Mutating a nanobody against a YwqK family antitoxin

The target was a Bacillaceae antitoxin of the YwqK family, or possibly one domain of it: MEKNIFDKDYVVSKGTDFVEELWFSTHGDIVLDKPEEEGGKPFTGLVYELYNNGNLNYYANYVNGFIEGELIEFYKSGKLKAIKTLIHGQSNGQERRWHENGKKVLREIINLV

The starting binder was a nanobody of 125 residues: QVQLVETGGGLVQAGGSLRLSCAASGRISRRYYMAWFRQAPGTEREFVALIDSGGSTKYADSVKGRFVISRDNDKNMAYLQMNSLKSEDTAIYYCGARMFPTDDGAVYDDDIAYWGQGTQVTVSS

Each chain is numbered sequentially, without an antibody numbering scheme. On the target, the site ran from a short helix and loop bearing F18, V19, W23 and F24, across strands carrying E49, Y58 and L71, to a charged region around K84, E95 and R97. The nanobody met it mainly through CDR1 and CDR3. All structures and effects on binding here were computed, and none was tested experimentally. Each step was compared with the reference, meaning the best design up to that point.

The first step introduced M99Q into CDR3, and binding was predicted to improve. The methionine had rested against target F18 and F24. Glutamine gave up F24 but kept F18 and hydrogen-bonded to target E49 and Y58. An amide on a similarly long side chain probably suited this meeting of aromatic and polar groups. M99Q was carried forward.

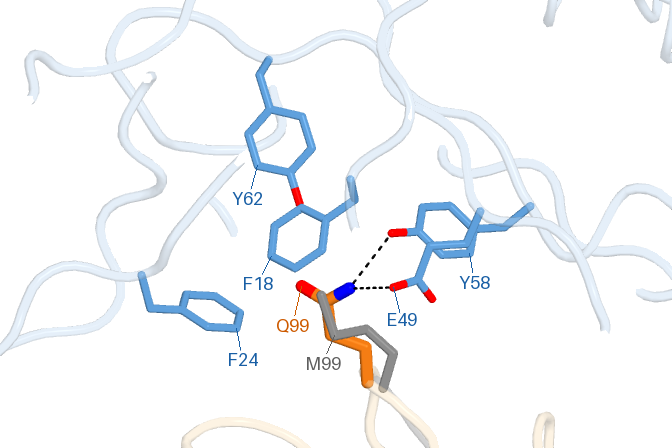
M99Q beside target F18, F24, E49, Y58 and Y62, with the old side chain gray, the new one orange and the target's residues blue. In every panel, a dashed line is a polar contact in that particular model; the text follows the consensus of the predictions, so the two can differ.

With D104S and Y114H in CDR3, the predicted verdict was impairment. Binder D104 had no stable partner, whereas Y114 had hydrogen-bonded to the target's L50 backbone and leaned on N52. The variant could not be placed reliably. A shorter histidine might have missed that bond, but the two mutations were not separated.

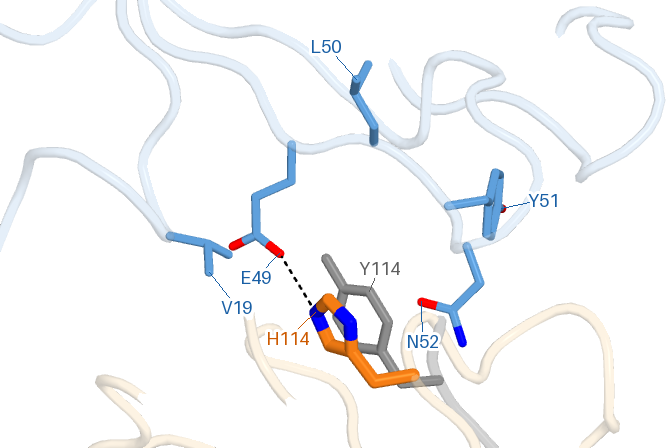
Y114H with target V19, E49, L50, Y51 and N52.

The CDR1 variant Y32M was predicted to bind less strongly than the reference. The tyrosine had lain against target E49 and hydrogen-bonded to it. Methionine has no hydroxyl to offer a carboxylate, a plausible cause, although no dependable model of the complex emerged.

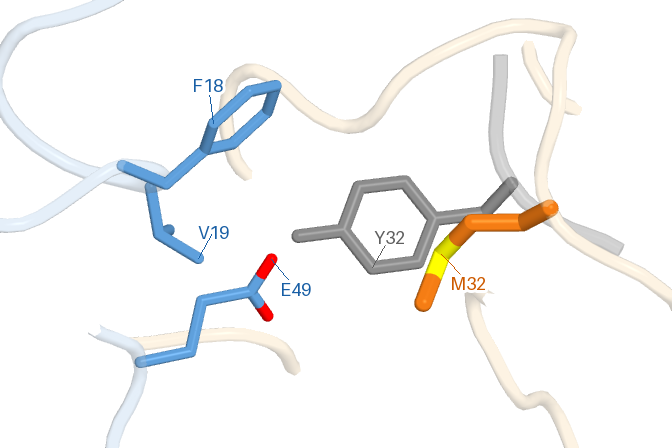
Y32M with target F18, V19 and E49.

When Q99M and D103E entered CDR3 together, predicted binding stayed about the same. The restored methionine exchanged glutamine's hydrogen bonds for packing on target F18, F24 and Y58. Binder D103 had bonded to target S91 while lying near the acidic E95; glutamate lay against R97 instead. Gains and losses may have canceled, and neither mutation was kept.

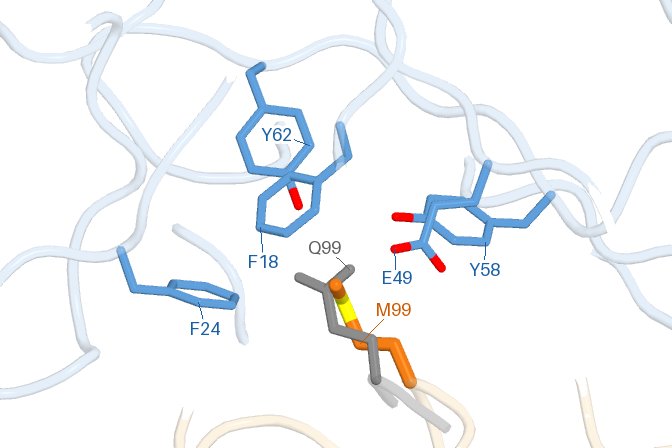
Q99M with target F18, F24, E49, Y58 and Y62.

For D104I with I112L, both in CDR3, the computed verdict was weaker binding. Binder D104 had lacked a lasting contact, and I112 had only grazed target Y51 and K76. The variant's position on the target was uncertain, and such sparse contacts did not explain the loss.

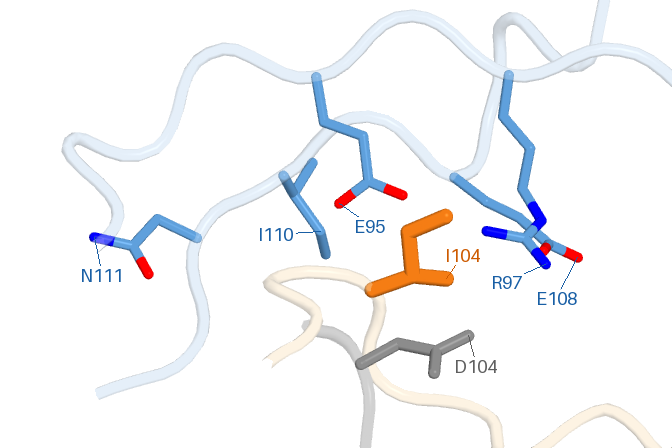
D104I with target E95, R97, E108, I110 and N111.

The variant with R31W in CDR1 and A113P in CDR3 was expected to bind less well than the reference. Binder R31 had rested on target F24, and A113 on target Y51. A bulky indole or proline's constrained backbone could have disturbed either fit, but no trustworthy arrangement was found to show which.

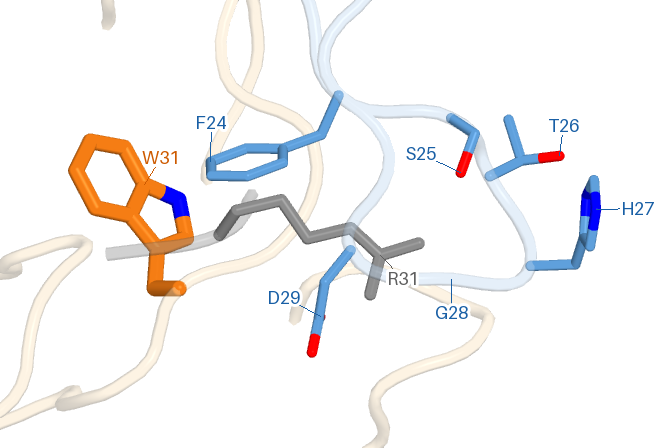
R31W with target F24, S25, T26, H27, G28 and D29.

Introducing I28M in CDR1 and S53D in CDR2 weakened predicted binding. Neither original residue had touched the target consistently, and the variant had no clear binding orientation, so the contacts left this result unexplained.

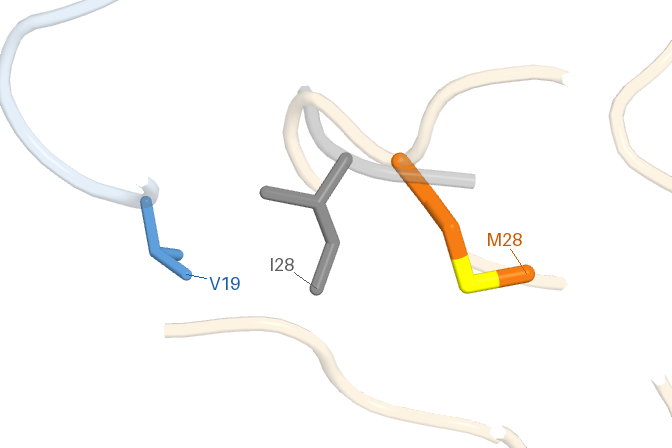
I28M near target V19.

With I28F alone, the predicted verdict was impairment. An aromatic ring replaced an isoleucine that had no regular partner, and the complex could not be modeled with confidence. More hydrophobic bulk near target V19 was apparently not enough to make a useful contact.

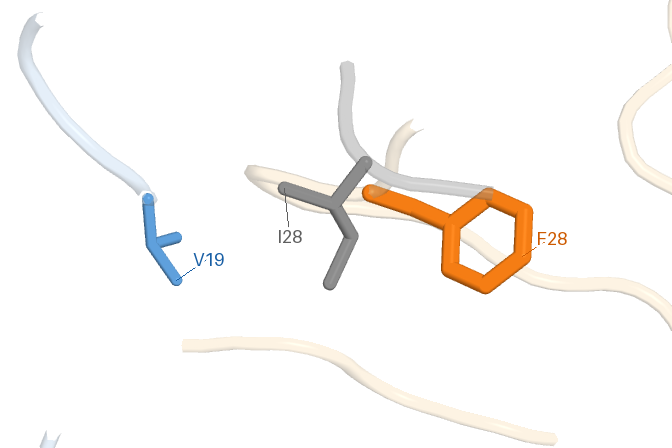
I28F near target V19, with the variant laid onto the earlier design's pose.

The variant combining I28H in CDR1 with R98N in CDR3 was predicted to bind far more strongly than the reference. Where isoleucine had been idle, histidine hydrogen-bonded to the target backbone at F18 and L22 and nestled against F18, V19 and W23. Its ring has polar nitrogens, which methionine and phenylalanine lack. At binder position 98, a salt bridge to target E73 gave way to a hydrogen bond to target N57.

Elsewhere, binder R30 reached target F24 and binder P101 formed a backbone hydrogen bond with target K84, while binder R27 stopped packing against target E20. Neither mutation was tried alone, so the credit belonged to the pair, and both were carried forward.

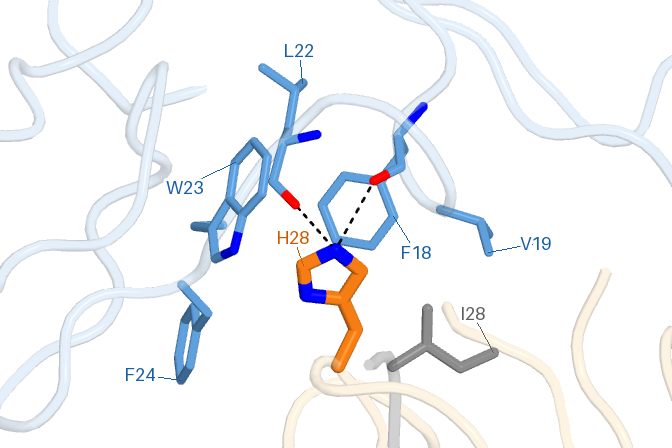
I28H with target F18, V19, L22, W23 and F24.

When F100I was introduced into CDR3, predicted binding fell sharply. Phenylalanine had spanned target Y58, I67 and L71, and isoleucine missed I67. Binder R30 also lost its packing on target F24, Y32 its packing on target E49, and Q99 its bond to E49. The broad ring probably both covered this hydrophobic patch and steadied the surrounding interface.

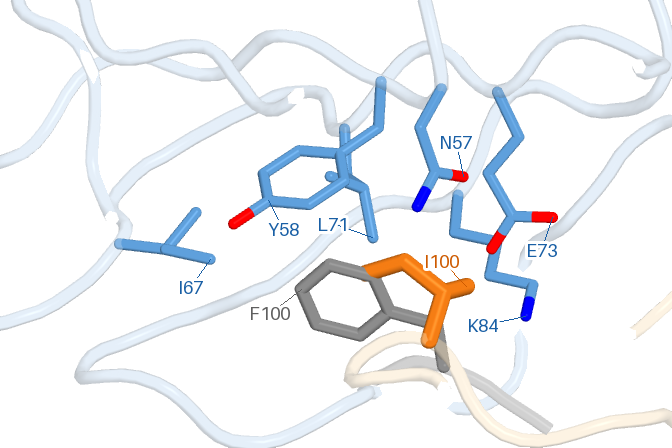
F100I with target N57, Y58, I67, L71, E73 and K84.

For Y108R with D110S in CDR3, the predicted verdict was improvement. Binder D110 had sat near target E100, and the neutral serine settled against target Y75, plausibly relieving repulsion. Binder Y108 had had no steady partner, and the new arginine lay near target R97, a like charge that offered no obvious benefit. Binder I112 lost a backbone bond to target K76. The contributions could not be separated, and both mutations joined the reference.

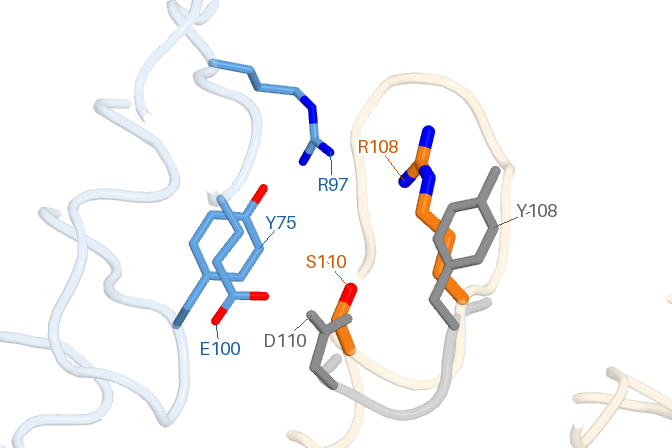
D110S and Y108R with target Y75, R97 and E100.

The CDR3 variant carrying F100I and I112P was predicted to bind less strongly than the reference. Isoleucine again missed target I67, though it touched E73 as well as Y58 and L71. Proline kept only the faint contact with target Y51. Binder V2 and D103 lost backbone bonds to target N52 and E95, respectively, while D103 gained contact with R97. The result fitted the earlier cost of removing the ring.

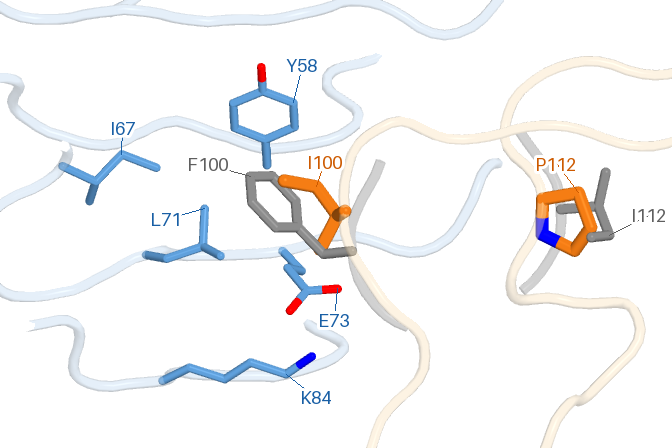
F100I and I112P, shown with target Y58, I67, L71, E73 and K84.

Putting Y32M into CDR1 and F100V into CDR3 greatly weakened predicted binding, and no reliable placement was found. The pair removed both the hydroxyl bonded to target E49 and the ring covering target Y58, I67 and L71. Each position had already proved sensitive on its own, so both likely contributed.

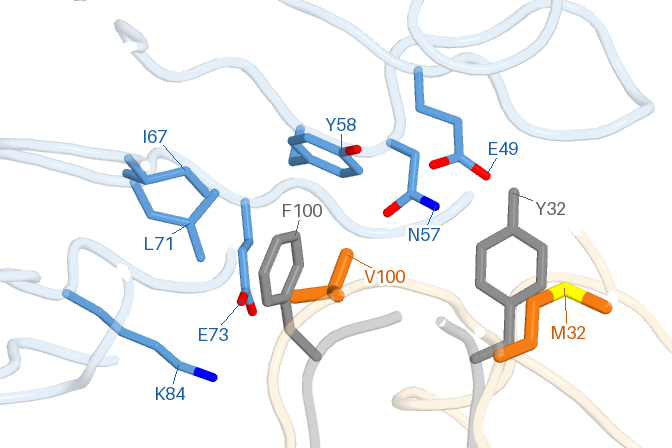
F100V and Y32M with target E49, N57, Y58, I67, L71, E73 and K84.

With R31M in CDR1 and S110L in CDR3, the computed verdict was severe impairment. Arginine had lain on target F24 and hydrogen-bonded to Y62, and methionine held neither contact. Leucine touched target V105 instead of Y75. The whole nanobody shifted, gaining some contacts, including P101 against target L86 and Q90, but losing bonds from its Q1, V2 and R27 to target E20 and N52. Either mutation could have driven the move.

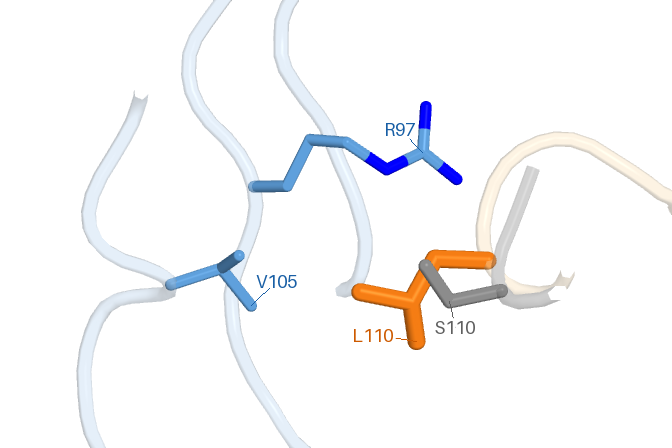
S110L with target R97 and V105, the old binder laid onto the new pose.

The CDR3 variant with D103E and R108H was expected to bind more weakly than the reference. Aspartate had made a backbone hydrogen bond with target E95 and a salt bridge with target R107. The longer glutamate lost both yet stayed beside the negative E95, a possible cause. Histidine ended the like-charge encounter with target R97 but found no partner.

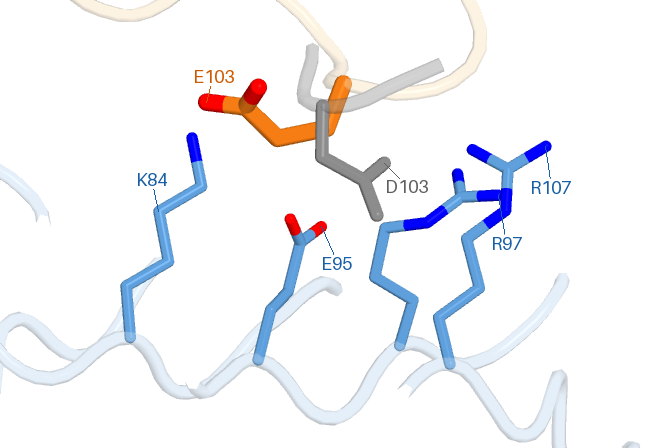
D103E with target K84, E95, R97 and R107.

When T102S was introduced into CDR3, predicted binding improved. Threonine had merely brushed target E95, whereas serine hydrogen-bonded to it. Shedding a methyl group may have let the hydroxyl turn toward the carboxylate. Binder R30 gained a bond to the target's T26 backbone and binder I112 regained its bond to K76, while binder R27 lost one to E20. T102S was carried forward.

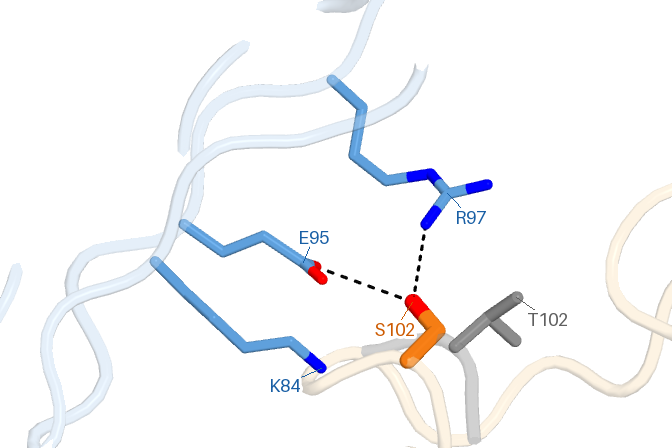
T102S with target K84, E95 and R97.

For R108V in CDR3, the predicted verdict was impairment. Valine removed the positive charge near target R97 and made no lasting contact. Despite some new packing elsewhere, the binder's Q1 and V2 let go of target N52, and its I112 of target K76. The local contacts did not explain this, and arginine may have helped indirectly by shaping the loop.

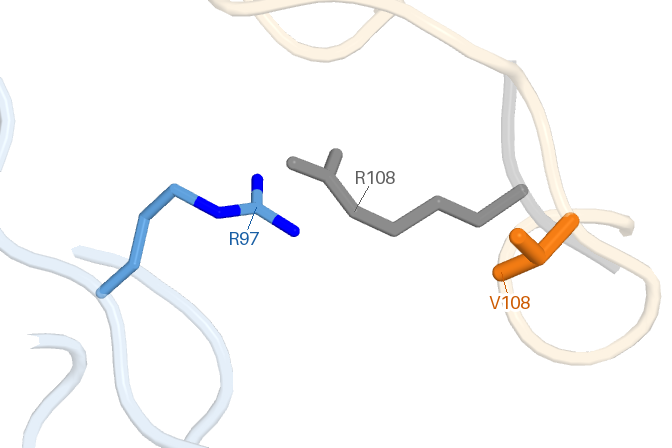
R108V near target R97.

The variant with K58I in CDR2 and D109E in CDR3 was predicted to bind about as strongly as the reference. Neither position engaged the target steadily before or after, which probably accounted for the tolerance. The mutations were not kept.

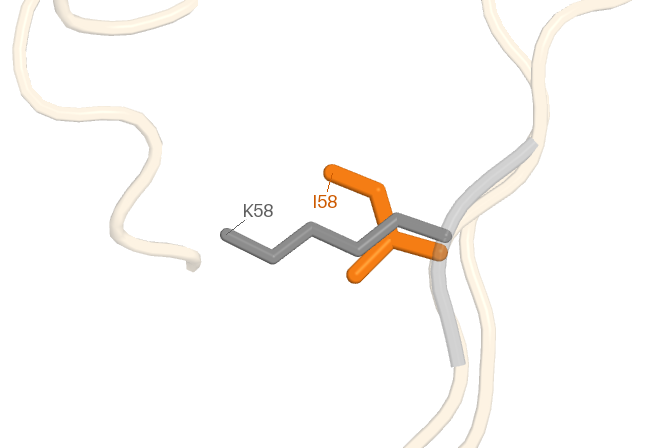
K58I, with no target residue close enough to be drawn.

Introducing F100L and Y114L into CDR3 made predicted binding much weaker, with no dependable model of the complex. Binder F100 had covered target Y58, I67 and L71, while Y114 had bonded to target E49 and the L50 backbone and rested on N52. Leucine offers neither a flat ring nor a hydroxyl, so either loss could have mattered.

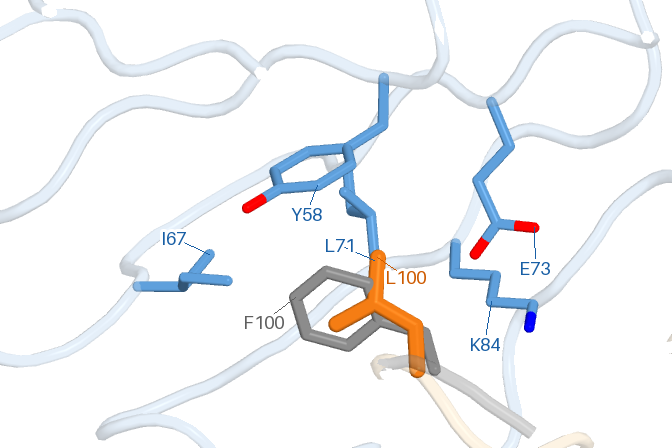
F100L with target Y58, I67, L71, E73 and K84.

The best design overall carried I28H, R98N, M99Q, T102S, Y108R and D110S. Its interface was modeled with confidence, and it was predicted to bind far more strongly than the starting nanobody: QVQLVETGGGLVQAGGSLRLSCAASGRHSRRYYMAWFRQAPGTEREFVALIDSGGSTKYADSVKGRFVISRDNDKNMAYLQMNSLKSEDTAIYYCGANQFPSDDGAVRDSDIAYWGQGTQVTVSS

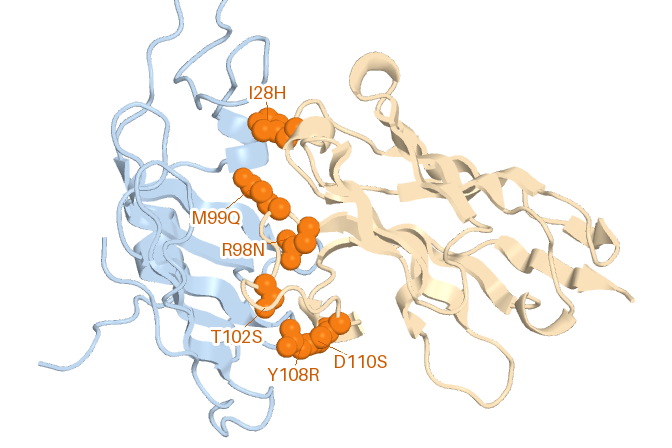
The final complex, with the target pale blue, the binder pale orange and the side chains that differ from the start as orange spheres.

Taken together, the predictions favored an aromatic ring at binder position 100, where phenylalanine covered target Y58, I67 and L71, and hydrogen-bond donors facing the target's acids: Y32 and Q99 toward E49, and a small S102 toward E95. They also favored two pairs whose members were not isolated. One was H28, against the backbone and nonpolar side chains around target F18, with N98 at target N57. The other was a small, neutral S110 near target Y75 and E100, with R108. Binder R31, D103 and Y114 appeared worth keeping, though they were only changed alongside other residues.

The models disfavored aliphatic replacements for binder Y32 and F100, and phenylalanine at position 28. They also argued against removing a charge merely because a like charge lay nearby, as with R108V. This target appeared to want its hydrophobic patch covered by a ring and the polar groups around it met by well-placed hydrogen bonds.